The target is a DUF1878 domain-containing protein from Bacillaceae.

Target sequence: METIEERVERLEFYNELTVKSIDLSAYPFYALIMENKLTEEEMQETEELCTRLAKKYEVMQEEGFVHYTALLIEFAGMLTPKLKPRQAIMALRDQDLFLPLMKKLYELSLTYE

Starting antibody Fv, with heavy chain (HC) and light chain (LC) each numbered sequentially: VH: QVQLQESGPGLVKPSETLSLTCTVSGFDDDVILIHWVRQAPGKGLEWLGVISILEPKYYNTPFTSRLTISVDTSKNQFSLKLSSVTAADTAVYYCARLWWGYLDHWGQGTLVTVSS VL: EIVLTQSPDFQSVTPKEKVTITCRASQSIGRLLHWYQQKPDQSPKLLIKHASTLVSGIPSRFSGSGSGTDFTLTINSLEAEDAATYYCQQFRNGRTTFGQGTKLEIK

This is the structural model for those sequences.
């Protein structure tokens, strides 16, 4: 009978085989999640934050705003502590997730390099 | 471990400018958000503003004409200047780090008294 | 702007009783409300994050609940050391707001 420990070892092996079978360079956000050990809930929270800010960005554009600094402050302030904000922005952008928002946030983050 | 410490003059005369610094250490984030909060004697917490180490900032609306918040990234120092002070500006002033929506680390606070 | 309104402003309580403090937001903030304890001459201390998550090292007699606009901090079996002022806080649109505070005293 398989113990819990043996089941975990088998699943880790299968996961290893699965990772070998895909090109993770195309999925930098998922790589970042795995590297920083985010839980499913933390990933969902990040996606919900981005969804809310993407909608806010659209509304701000329609209303003629030209300054979007508040979006970067909100993203950085609400992002899980397991992720660094600029790394997350780059990873999301490079995986084509929330692309209009992430392009804008990336622009804003470059002001101080 | 993140540590914050406020420093300032303790006593400021009416109509002058109050100047404080917050020195932050023990962090390795590529973006850090520092909030300034004050508390008048016997009163509640009053948010003054926020600044990123990348220099974007917001002020609480009543303070927009008198408040300047800035950062010196080479020293990890955040500064607050409040102009044209009155006795109503007497308070303990705190800096605090916002992380994940909440203020997880606070400085010890510094009392500033505005008195003739 | 989001306004947080606490109730009551002040309460005098007997040790071992249950205490309930409320915070109402002027707009829905989901579960993004946080609770702080402040003792005299000290900095505020985070008790509860995200409405209901107890911070490590905080006694289990503290709990939080709520979502949307109505939130509650509960202290089960009050201890003498819990005499303090309690604040709720939120962060949205780049701005932080606090409730006006609730002062608890021990009879």

Every structure and binding outcome described here is a computational prediction rather than a measurement.

## Mutant 1: HC 33

Changing L to E at HC position 33 has a negative predicted effect, so the starting design remains the incumbent, the best so far. HC L33 rests against target I73 and A76. The mutant cannot be placed reliably, but a charge probably suits this nonpolar patch poorly.

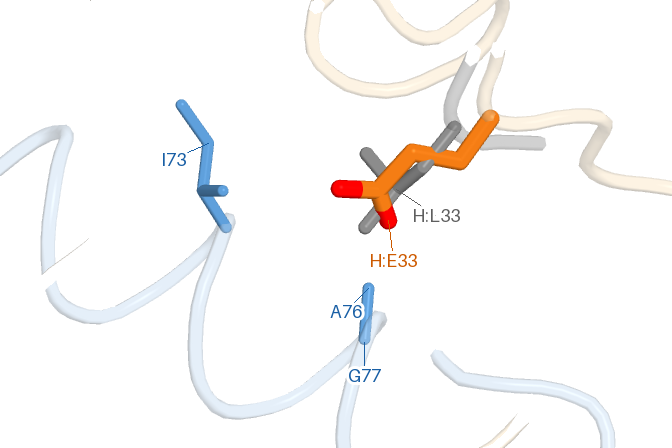
L to E at HC position 33, overlaid on the incumbent's pose, with the old side chain gray, the new one orange, and target I73, A76 and G77 blue. Only one of the repeated predictions is pictured each time, with dashes for its possible hydrogen bonds; the discussion ignores those that don't recur across predictions.

## Mutant 2: HC 55

For E to I at HC position 55, the predicted effect is neutral, and the incumbent stays. Glutamate touches target Y112, whereas isoleucine meets target L72 and I73, apparently an even trade.

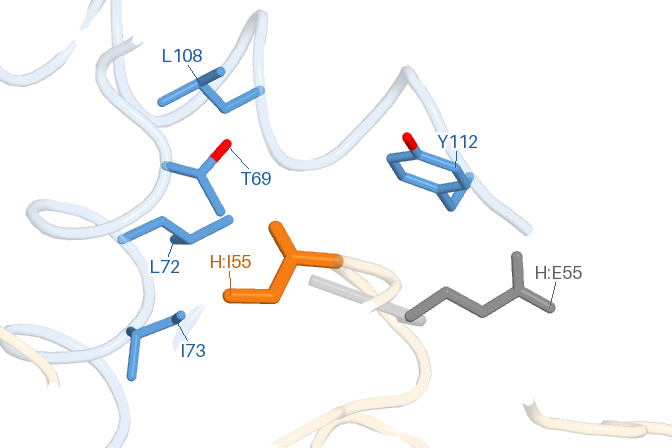
E to I at HC position 55, near target L72, I73 and Y112.

## Mutant 3: HC 31 and 101

V to L at HC position 31 and G to D at HC position 101 together have a negative predicted effect. In the incumbent, HC V31 contacts target A76 and P85, and HC G101 hydrogen-bonds to target G77, backbone to backbone. The new pose is uncertain, and either larger side chain might crowd its site.

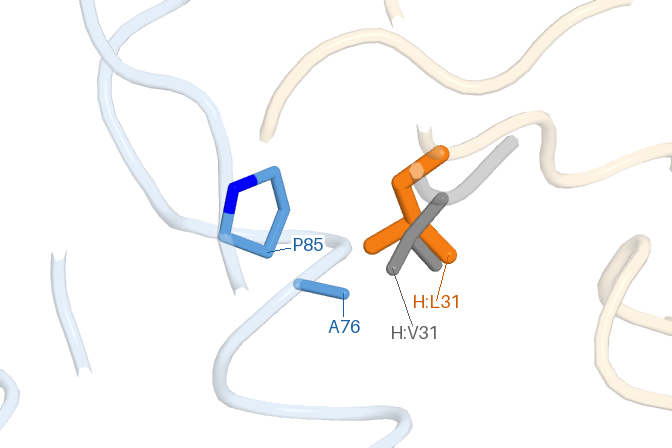
V to L at HC position 31, overlaid on the incumbent's pose beside target A76 and P85.

## Mutant 4: HC 30 and 33

With D to S at HC position 30 and L to T at HC position 33, the predicted effect is negative. HC D30 lies against target K84 and R86 and hydrogen-bonds to the latter's backbone. No dependable pose emerges, though losing either the acid beside these basic residues or leucine's nonpolar bulk could be costly.

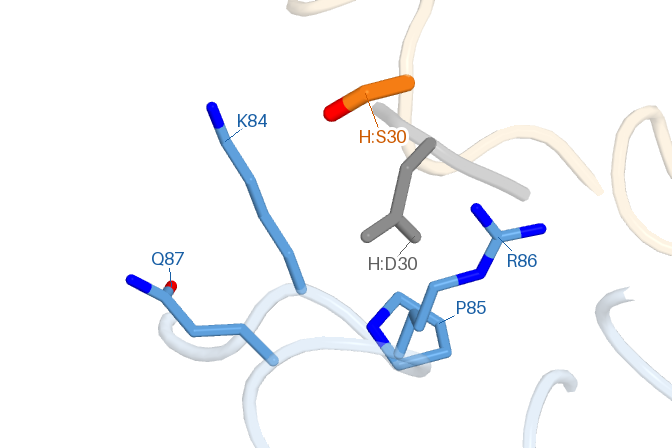
D to S at HC position 30, near target K84, P85 and R86.

## Mutant 5: HC 57 and LC 91

This mutant pairs K to L at HC position 57 with F to Y at LC position 91. Its predicted effect is negative. HC K57 only grazes target I73, while LC F91 nestles among target I73, E74, G77 and M78. An added hydroxyl may fit poorly there, but the new contacts are unresolved and neither mutation is tested alone.

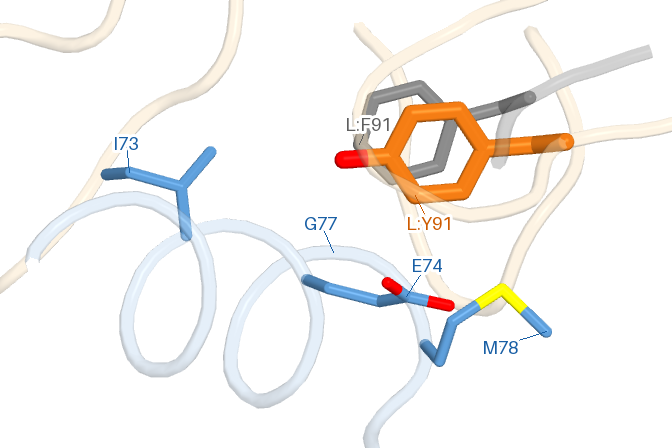
F to Y at LC position 91, among target I73, E74, G77 and M78.

## Mutant 6: LC 94

The predicted effect of G to D at LC position 94 is negative. The glycine backbone hydrogen-bonds to target E74. Aspartate's placement is unclear, but it would plausibly bring two repelling carboxylates together.

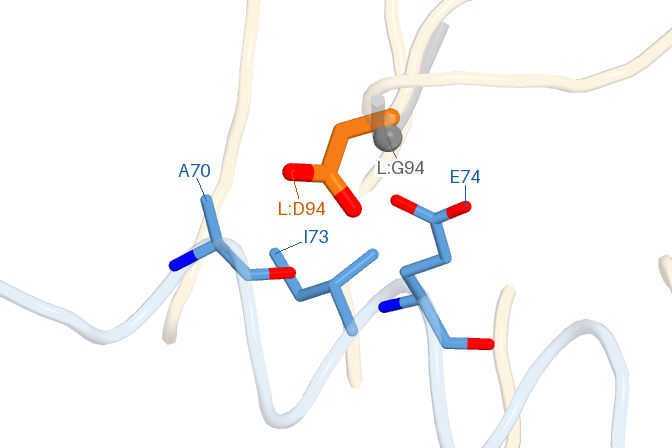
G to D at LC position 94, near target A70, I73 and E74.

## Mutant 7: HC 101

On its own, G to D at HC position 101 has a negative predicted effect, which could suffice to explain mutant 3. Having no side chain, glycine probably lets the backbone approach target G77 closely enough to bond. Aspartate yields no trustworthy pose.

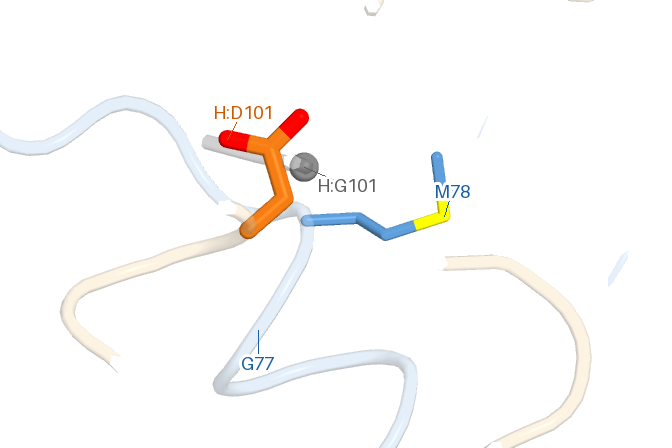
G to D at HC position 101, beside target G77 and M78.

## Mutant 8: HC 33 and 54

L to I at HC position 33 plus L to F at HC position 54 gives a neutral predicted effect, and neither is kept. The leucines contact target I73 and A76, and target Y112, respectively. Preserving hydrophobicity may make the swaps tolerable, although the mutant's geometry is uncertain.

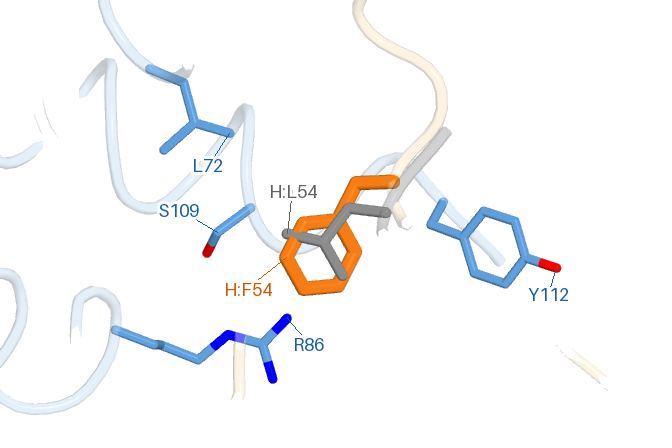
L to F at HC position 54, near target S109 and Y112.

## Mutant 9: HC 100

Changing W to Y at HC position 100 has a positive predicted effect, making this mutant the incumbent. Tyrosine retains tryptophan's backbone hydrogen bond with target G77 and its packing against target T80 and P81. It adds contact with target L79 and a hydrogen bond to target E45. The likely advantage is a ring that still packs while offering a hydroxyl to a nearby acid.

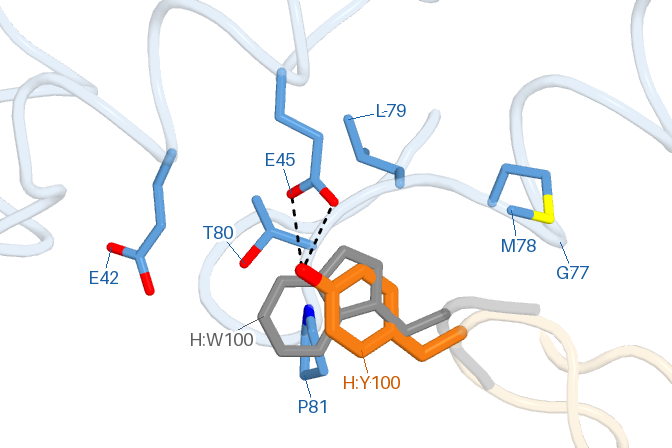
W to Y at HC position 100, with target E45, G77, L79, T80 and P81.

## Mutant 10: HC 100 and LC 91

When Y to N at HC position 100 accompanies F to W at LC position 91, the predicted effect is strongly negative. Both aromatic residues pack broadly in the incumbent. Without a reliable pose, we can only infer that asparagine is too short to replace tyrosine, that tryptophan overfills the site by target I73 and M78, or both.

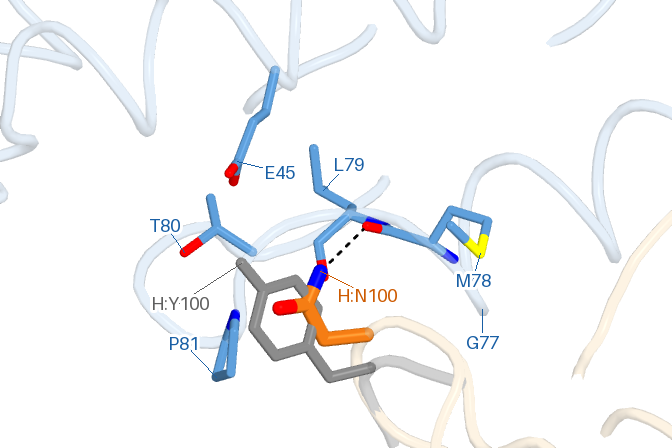
Y to N at HC position 100, with target E45, L79, T80 and P81.

## Mutant 11: HC 31 and LC 32

Here V to I at HC position 31 joins L to N at LC position 32. The predicted effect is positive, and both enter the incumbent. Their partners are unchanged: target A76 and P85 for HC I31, and target M78 for LC N32. Neighbouring HC D30 gains contact with target P85. Isoleucine may fill its site more snugly, but the contributions cannot be separated.

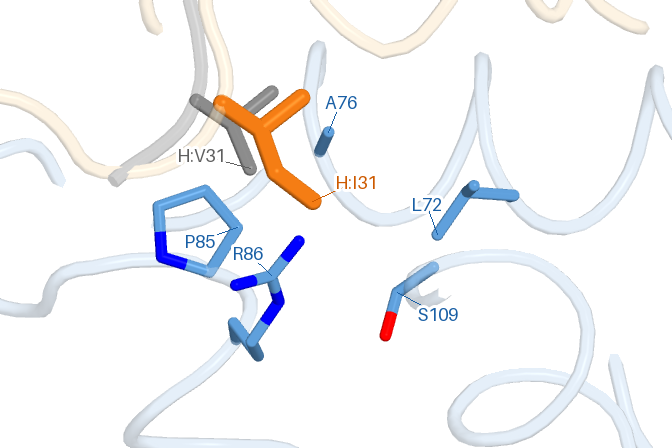
V to I at HC position 31, near target L72, A76, P85 and R86.

## Mutant 12: HC 54 and 101

Combining L to R at HC position 54 with G to I at HC position 101 has a strongly negative predicted effect. HC L54 sits against target S109 and Y112 in the incumbent, while the mutant's contacts are unresolved. Arginine may disrupt that packing, and branched isoleucine may block the backbone's approach to target G77.

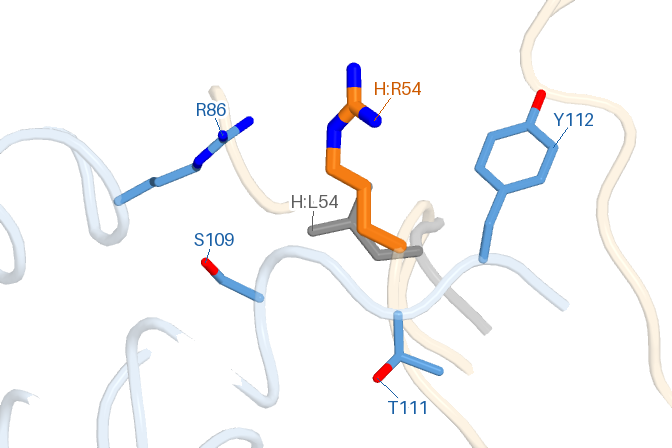
L to R at HC position 54, near target R86, S109 and Y112.

## Mutant 13: HC 101 and LC 92

For G to D at HC position 101 with R to P at LC position 92, the predicted effect is strongly negative. LC R92 lies near the like charge of target R52. Proline removes that repulsion but could distort the loop, and the aspartate has already fared poorly alone. No reliable pose distinguishes these explanations.

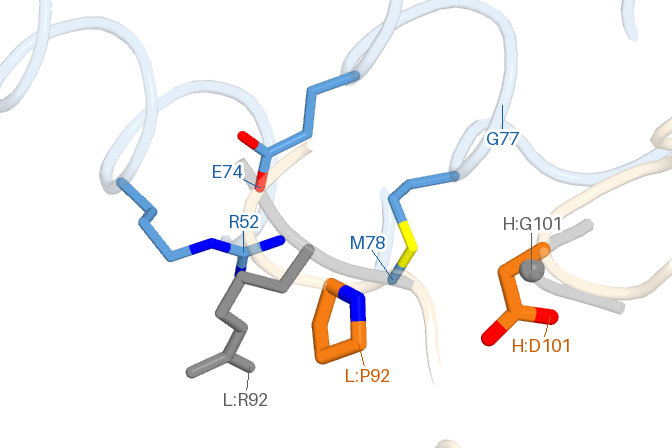
G to D at HC position 101 and R to P at LC position 92, with target R52, E74, G77 and M78.

## Mutant 14: HC 56 and 58

P to L at HC position 56 and Y to V at HC position 58 together have a positive predicted effect, and both are carried forward. Proline contacts only target T69, whereas leucine also reaches target L72 and L108. Tyrosine merely brushes target A70 and I73, whereas valine settles against that alanine. Better hydrophobic fit at either site could explain the gain.

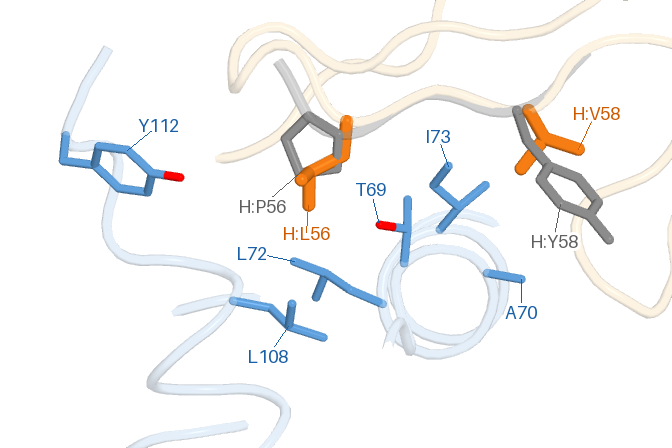
P to L at HC position 56 and Y to V at HC position 58, with target T69, A70, L72 and L108.

## Mutant 15: HC 50 and 98

With V to I at HC position 50 and L to D at HC position 98, the predicted effect is strongly negative. HC V50 touches target I73, and HC L98 covers target G77. The new arrangement is uncertain. Burying aspartate's charge is a plausible cause, though crowding by isoleucine remains possible.

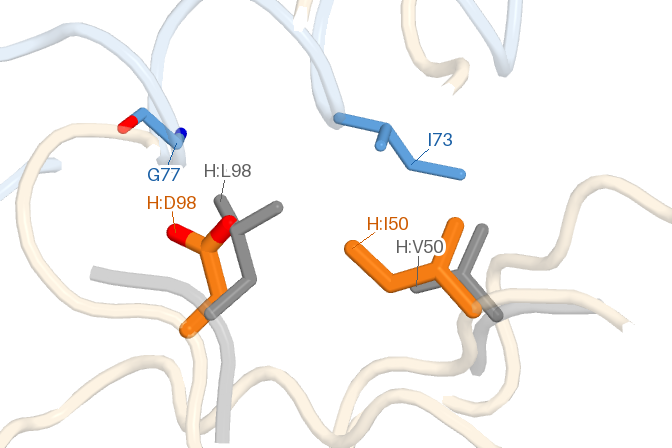
V to I at HC position 50 and L to D at HC position 98, beside target I73 and G77.

## Mutant 16: HC 32 and 55

I to L at HC position 32 plus E to G at HC position 55 gives a positive predicted effect, and the incumbent takes both. HC position 32 has no stable target contact before or after, and glycine gives up glutamate's faint touch on target E113. HC I31 gains contact with target R86, suggesting a loop adjustment, but the mutated residues' own contacts do not explain the result.

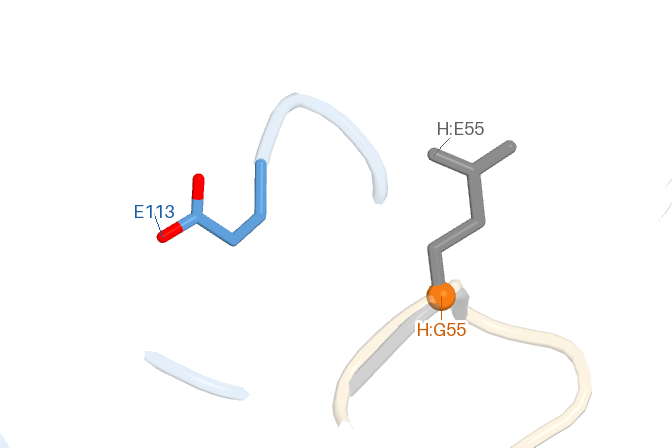
E to G at HC position 55, near target E113.

## What the target wants

Mutant 16 is the best design overall, predicted to be far better than the start. It accumulates the mutations of mutants 9, 11, 14 and 16.

Final sequence: VH: QVQLQESGPGLVKPSETLSLTCTVSGFDDDILLIHWVRQAPGKGLEWLGVISILGLKVYNTPFTSRLTISVDTSKNQFSLKLSSVTAADTAVYYCARLWYGYLDHWGQGTLVTVSS VL: EIVLTQSPDFQSVTPKEKVTITCRASQSIGRNLHWYQQKPDQSPKLLIKHASTLVSGIPSRFSGSGSGTDFTLTINSLEAEDAATYYCQQFRNGRTTFGQGTKLEIK

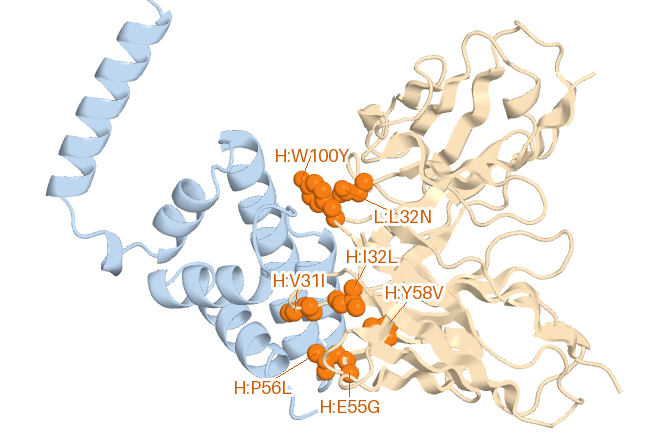
The final complex, with the target pale blue, the binder pale orange, and side chains that differ from the start as orange spheres.

The predictions favor a close backbone fit to target G77 through HC Y100 and G101, with the tyrosine also bonding to target E45. Around this, they favor nonpolar side chains: HC I31, L33, V50 and L98 and LC F91 cover the surface around target I73, A76 and G77, while HC L56 and V58 extend the packing to target T69, A70 and L108.

Polar contacts complete the modelled interface. Acidic HC D28 and D30 lie by target K84, and LC N93 hydrogen-bonds to target K56 and E74.

The clearest things to avoid, each tested alone, are acidic side chains at HC positions 33 and 101 and LC position 94. From paired mutations only, the predictions also disfavor charge at HC positions 54 and 98, losing the ring at HC position 100, bulk at HC position 101, and a larger aromatic at LC position 91.